Side-chain substitutions in an antibody Fv against a CdiI immunity protein domain

The starting design is an antibody Fv set against helices and loops of a CdiI immunity protein domain-containing protein from Gammaproteobacteria. All structures and binding effects here are computed, not measured. Numbering runs sequentially along each chain.

Target: MKTEQICYLLSAYFHQDWSCEAPDPEGIMKLFAEKEQPETVMLLKKEFEEILNRGEELSEDFIYENDGYYCPSGVGLTVLQWFKKLHETL

Starting design: VH: QITLKESGPTLVKPTQTLTLTCTFSGFLLSTSNLIVSWIRQPPGKALEWLALILDDGYTKNNPSLKSRLTVTKDTSKNQVVLTMTNMDPVDTATYYCARLSGPMTPLYWGQGTLVTVSS VL: DIQMTQSPSSLSTSVGDRVTITCRASQGIYKLLAWYQQKPGKAPKLLIYEASTLQSGVASRFSGSGSGTDFTFTISSLQPEDVATYFCQQALRQPLTFGQGTKLEIK

The two are predicted to dock like this:
């Protein structure tokens, strides 16, 4: 299972200053879709589909280990529930 | 004005433990989403990332030096502290602390402090 | 770890010349590359981040381009104050890694 594009999204767009660039994760996903090549967006969609289809729970450490700075539990979501919301924006 | 300043010994002997302090002005360590990192540069060589610490106390060390490094913070003193054990002459370098900007890019650097390791 | 390789290792040229320095990553890093200037005895200064975005307060003669593994840093017209060592840094993955540097001198 490939997570390269998910890890890129986390490190490059959900970095420690992400809230200065958009008010919420949906706004960040809009920026991603606007700034990235169509191939990169397509690959991210596929990676989200694969990880969500597997359904294996991920801890929030997965986000921090990939240099992401969003806390899904702070809004009552699991990591996979949050990934599902992100995938839906694409 | 955001400034960082490294302080500590400039000469240590092999096997000794190095302790360096980074003191901040112009911002507080309690600032949310803050990342402070230690980076060193041997004379005439490339920079090498050592470790980082976040505002919530999370730390991460370069795997090649992992067991030798400890990074802590003292929020009341606005300081971050690097401890590096078992110093060796190859550890001779200028040591910097830096505040990172996202994504993972050192932006504000201290002036650096040269640490020489010799007998 | 992601290795960063710069070319050339040193460069000597004239005031007013165009300077080009390249950086190659051992694996794709998208546009997560920064360029720094370092003068002797001083801390590095960030010039460019995300491959091509100029840091605030940096002169417009500095520019960068590239994505993936191959990146280019350019000084459009070399000035005397640009004598320094320049290096790249990948920002995709820990450990953060740096190029070995390019020493720029004036003939």

Light-chain Tyr30 and Leu32 lie against target Tyr8, and light-chain Gln94 hydrogen-bonds to target Asp67. Heavy-chain Ile35 and Leu54 meet target Tyr69. In CDR-H3, the backbones of heavy-chain Leu100 and Gly102 hydrogen-bond to target Gln16 and Asp17, respectively. Each variant is built from and compared with the baseline, the best design so far.

1. Relative to the baseline, light-chain Tyr30 to His makes the predicted interaction weaker. Tyrosine hydrogen-bonds to target Glu4 and Gln5 while resting on Tyr8. The shorter histidine may be unable to span this helical patch, but its placement is uncertain.

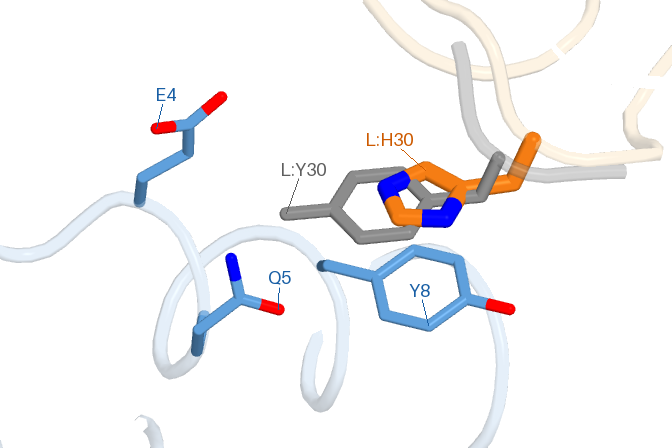
Light-chain Tyr30 (gray) to His (orange), with target Glu4, Gln5 and Tyr8 (blue). Each close-up shows one of several predicted models, with close polar atoms joined by dashes; only those that persist from model to model count as bonds in the text.

2. With heavy-chain Pro103 to Ala, computed binding comes out far weaker. Proline sits against target Ala12 and His15, and its ring probably both fills space and stiffens CDR-H3. Alanine cannot be placed reliably, so this explanation is tentative.

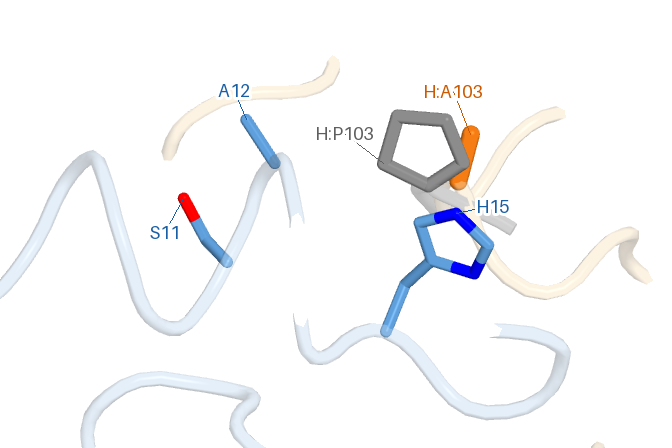
Heavy-chain Pro103 to Ala, overlaid on the earlier pose, with target Ser11, Ala12 and His15.

3. Heavy-chain Leu54 to Arg and Tyr58 to Trp together give a binder predicted to be far tighter. In CDR-H2, arginine keeps leucine's contact with target Tyr69, adds Tyr64 and hydrogen-bonds to the Gly68 backbone. Tryptophan, replacing a tyrosine without a stable partner, hydrogen-bonds to target Asp61 and covers Tyr64 and Glu65. Both side chains combine a broad surface with hydrogen-bond donation, which plausibly suits this aromatic, acidic patch. Heavy-chain Lys60 also gains a salt bridge to target Glu65. Both substitutions are carried forward.

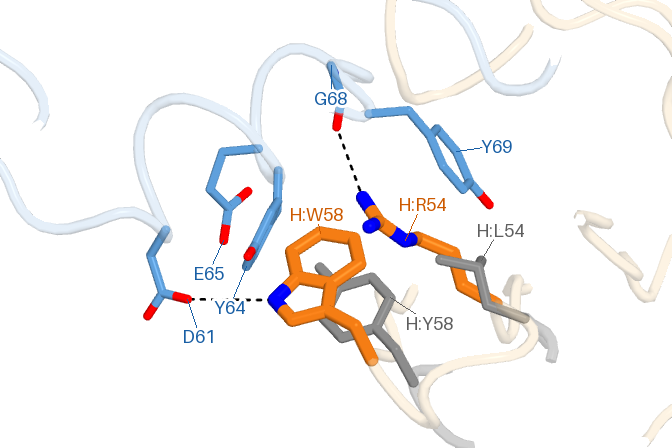
Heavy-chain Leu54 to Arg and Tyr58 to Trp, with target Asp61, Tyr64, Glu65, Gly68 and Tyr69.

4. Heavy-chain Lys60 to Arg with Pro103 to Asn is predicted to weaken binding greatly. Arginine keeps the charge but loses the salt bridge to target Glu65, and asparagine only grazes proline's former site. The earlier alanine result suggests that losing proline contributes, though the two effects are not separated.

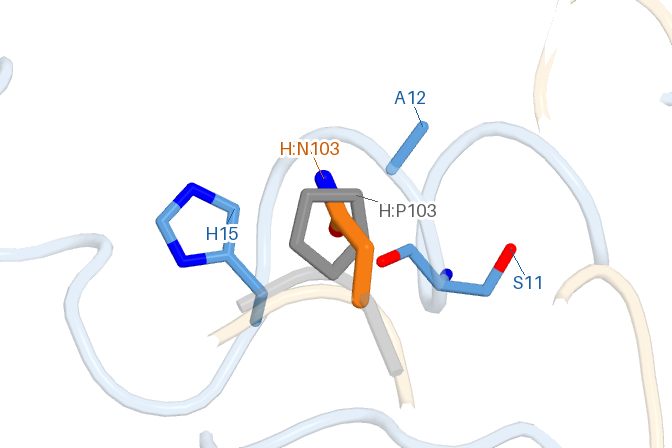
Heavy-chain Pro103 to Asn, with target Ser11, Ala12 and His15.

5. Carrying heavy-chain Gly102 to Asn, the Fv is expected to bind worse. Glycine only brushes the target loop in this baseline, whereas asparagine hydrogen-bonds to target His15 and Asp17. However, heavy-chain Pro103 loses its packing against target Ala12 and His15, suggesting that the added side chain displaces a more valuable neighbour.

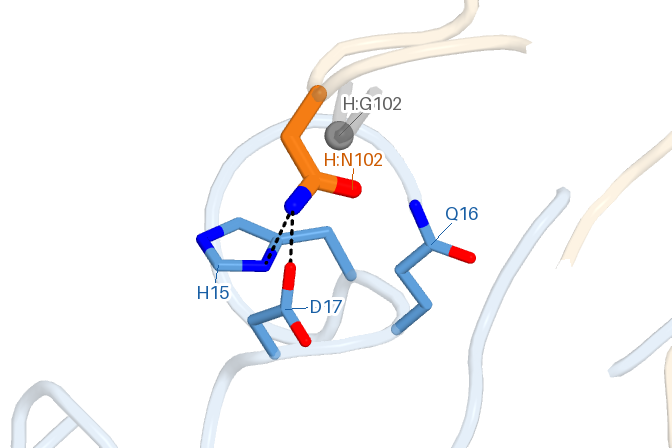
Heavy-chain Gly102 to Asn, with target His15, Gln16 and Asp17.

6. Relative to the baseline, heavy-chain Leu100 to Tyr with Gly102 to Ala leaves the modelled interaction about as strong. Alanine settles against target His15 and Asp17, but tyrosine lacks leucine's backbone hydrogen bond to Gln16, and heavy-chain Pro103 leaves target Ala12. Gains and losses may cancel. Neither substitution is kept.

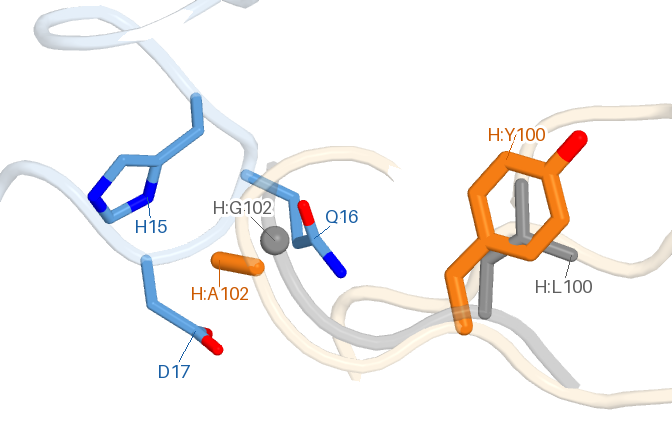
Heavy-chain Leu100 to Tyr and Gly102 to Ala, with target His15, Gln16 and Asp17.

7. With light-chain Gln94 to Thr, predicted binding comes out stronger. This CDR-L3 position retains hydrogen bonding to target Asp67 and adds packing and a backbone hydrogen bond there. The shorter polar side chain probably lets the loop approach more closely. Heavy-chain Asp55 also gains a hydrogen bond to target Tyr69. The variant becomes the baseline.

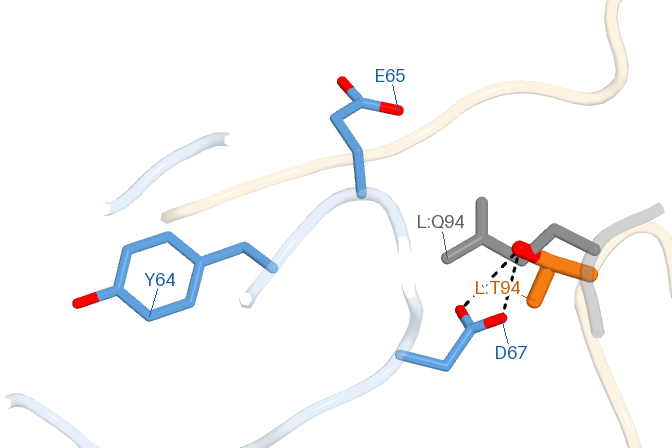
Light-chain Gln94 to Thr, with target Tyr64, Glu65 and Asp67.

8. Heavy-chain Leu34 to Val yields a binder computed to be tighter. Either residue makes only marginal contact with target Tyr69, so direct contacts do not explain the gain. Neighbouring heavy-chain Asn33 acquires a hydrogen bond to that tyrosine, perhaps because valine adjusts CDR-H1. The substitution is carried forward.

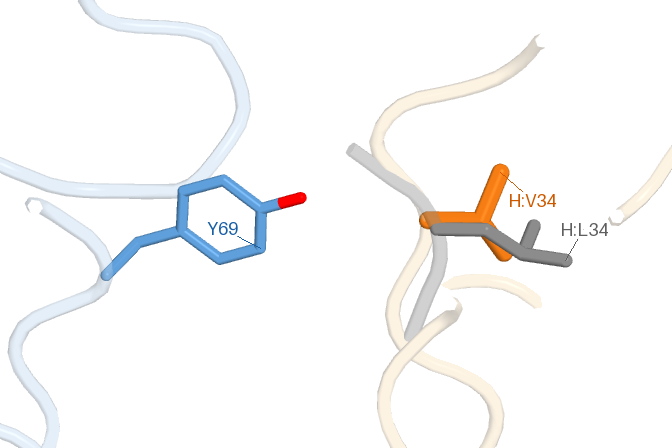
Heavy-chain Leu34 to Val, with target Tyr69.

9. Heavy-chain Arg54 to Ile with Gly102 to Thr is predicted to weaken binding sharply. Isoleucine still meets target Tyr64 and Tyr69 but cannot reproduce arginine's hydrogen bonds to the Gly68 and Tyr69 backbone. Threonine trades glycine's backbone hydrogen bond to target Asp17 for packing along that loop. Either loss could contribute.

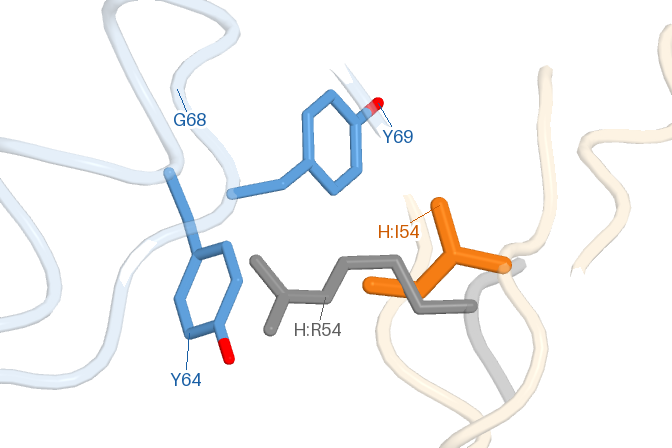
Heavy-chain Arg54 to Ile, with target Tyr64, Gly68 and Tyr69.

10. Carrying heavy-chain Gly102 to Leu, the Fv is expected to bind far worse. Leucine lies against target His15, Gln16 and Asp17, but the backbone hydrogen bond to Asp17 disappears, as does a salt bridge between heavy-chain Lys60 and target Asp67. Bulk here appears to disturb how the Fv sits.

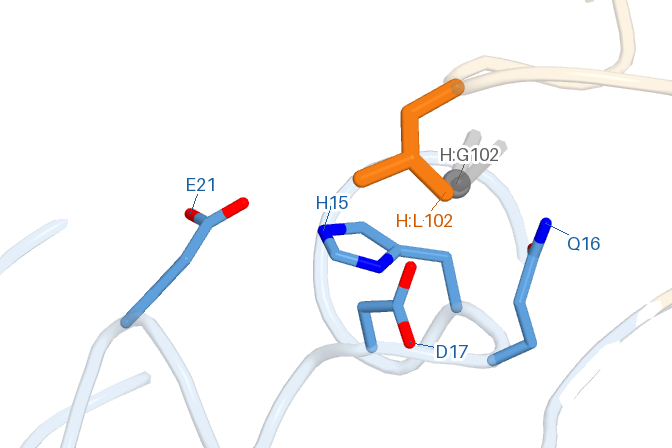
Heavy-chain Gly102 to Leu, with target His15, Gln16, Asp17 and Glu21.

11. Relative to the baseline, heavy-chain Arg54 to Phe makes the predicted interaction far weaker. The ring preserves packing with target Tyr64 and Tyr69 but offers no donor to the target backbone. Aromatic contact apparently cannot replace arginine's hydrogen bonds and charge.

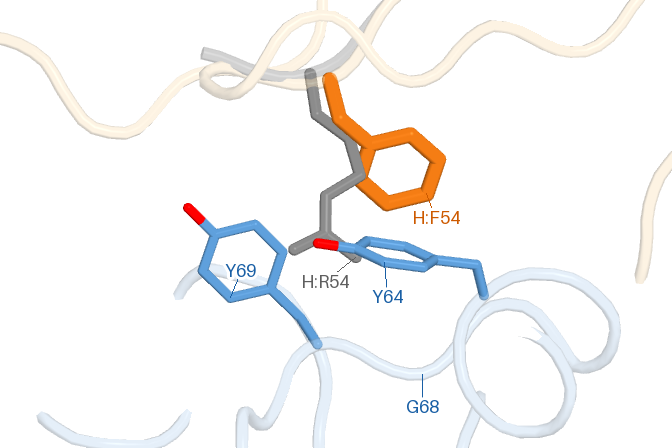
Heavy-chain Arg54 to Phe, with target Tyr64, Gly68 and Tyr69.

12. With heavy-chain Trp58 to Leu, modelled binding comes out far weaker. Contacts with target Asp61, Tyr64 and Glu65 vanish at this position, and heavy-chain Arg54 loses its hydrogen bond to target Gly68. Leucine lacks the indole's donor and probably its reach.

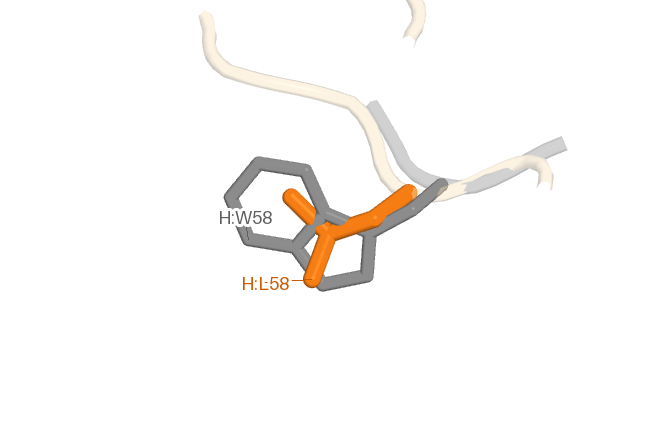
Heavy-chain Trp58 to Leu, with the earlier binder overlaid on the new pose and no target residue near enough to draw.

13. Heavy-chain Ile35 to Val and light-chain Leu92 to Phe give a binder predicted to be looser. Valine retains contact with target Gln16 and Tyr69, while phenylalanine keeps the backbone hydrogen bond to target Ser11 and adds packing against Tyr8. The cost may be indirect, since heavy-chain Asn33 and Asp55 lose their hydrogen bonds to target Tyr69. Neither substitution can be singled out.

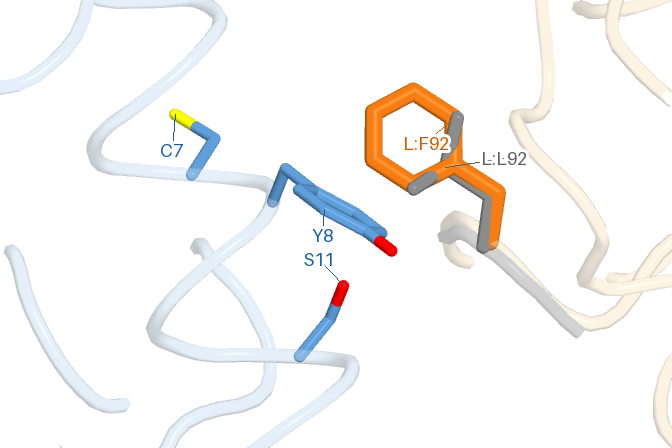
Light-chain Leu92 to Phe, with target Cys7, Tyr8 and Ser11.

14. Heavy-chain Arg54 to Val is predicted to weaken binding. Like isoleucine and phenylalanine, valine contacts target Tyr64 and Tyr69 without bonding to the backbone, again pointing to arginine's polar tip. The contacts do not explain why valine costs less than phenylalanine.

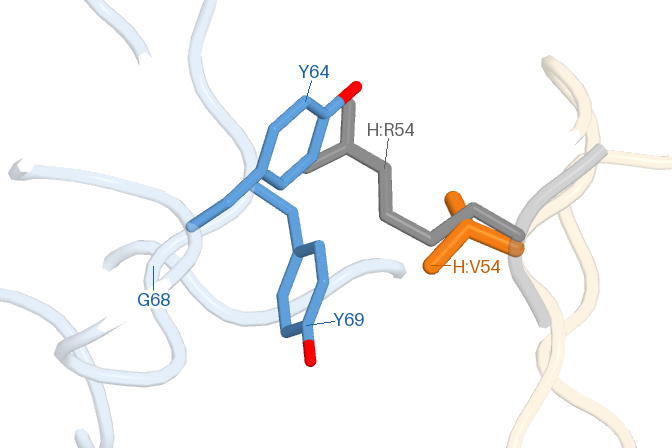
Heavy-chain Arg54 to Val, with target Tyr64, Gly68 and Tyr69.

15. Carrying heavy-chain Asn33 to Trp, the Fv is expected to bind worse. Tryptophan keeps asparagine's packing against target Tyr69 but not its hydrogen bond, and heavy-chain Lys60 loses its salt bridge to target Asp67. A compact polar group seems to fit better.

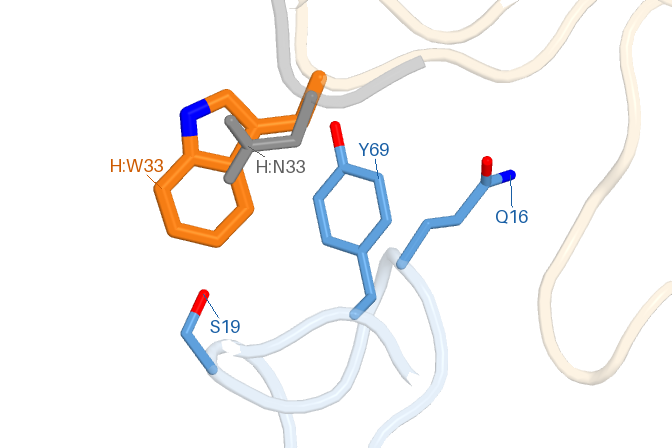
Heavy-chain Asn33 to Trp, with target Gln16, Ser19 and Tyr69.

The best design overall is variant 8, combining heavy-chain Leu34 to Val, Leu54 to Arg and Tyr58 to Trp with light-chain Gln94 to Thr. Its interface is modelled with confidence, and it is predicted to bind far better than the start.

Final design: VH: QITLKESGPTLVKPTQTLTLTCTFSGFLLSTSNVIVSWIRQPPGKALEWLALIRDDGWTKNNPSLKSRLTVTKDTSKNQVVLTMTNMDPVDTATYYCARLSGPMTPLYWGQGTLVTVSS VL: DIQMTQSPSSLSTSVGDRVTITCRASQGIYKLLAWYQQKPGKAPKLLIYEASTLQSGVASRFSGSGSGTDFTFTISSLQPEDVATYFCQQALRTPLTFGQGTKLEIK

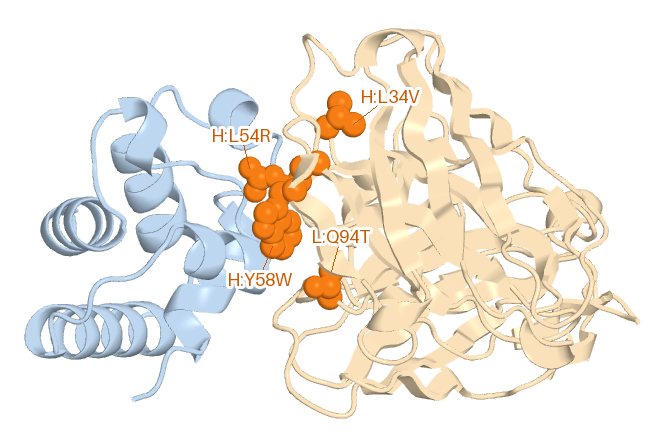
The final complex, with the target pale blue, the binder pale orange and side chains that differ from the start as orange spheres.

The predictions favor side chains that both pack and hydrogen-bond along target Asp61 to Tyr69: long, broad donors at heavy-chain Arg54 and Trp58, and compact polar residues at heavy-chain Asn33 and light-chain Thr94. Heavy-chain Lys60 supplies a complementary charge, and Val34 seems to help indirectly. Along target Glu4 to Asp17, they favor aromatic light-chain Tyr30, rigid heavy-chain Pro103 and minimal bulk at heavy-chain Gly102. They disfavor purely hydrophobic replacements for heavy-chain Arg54 or Trp58, and added bulk that gains local contact at the expense of existing hydrogen bonds or neighbouring packing.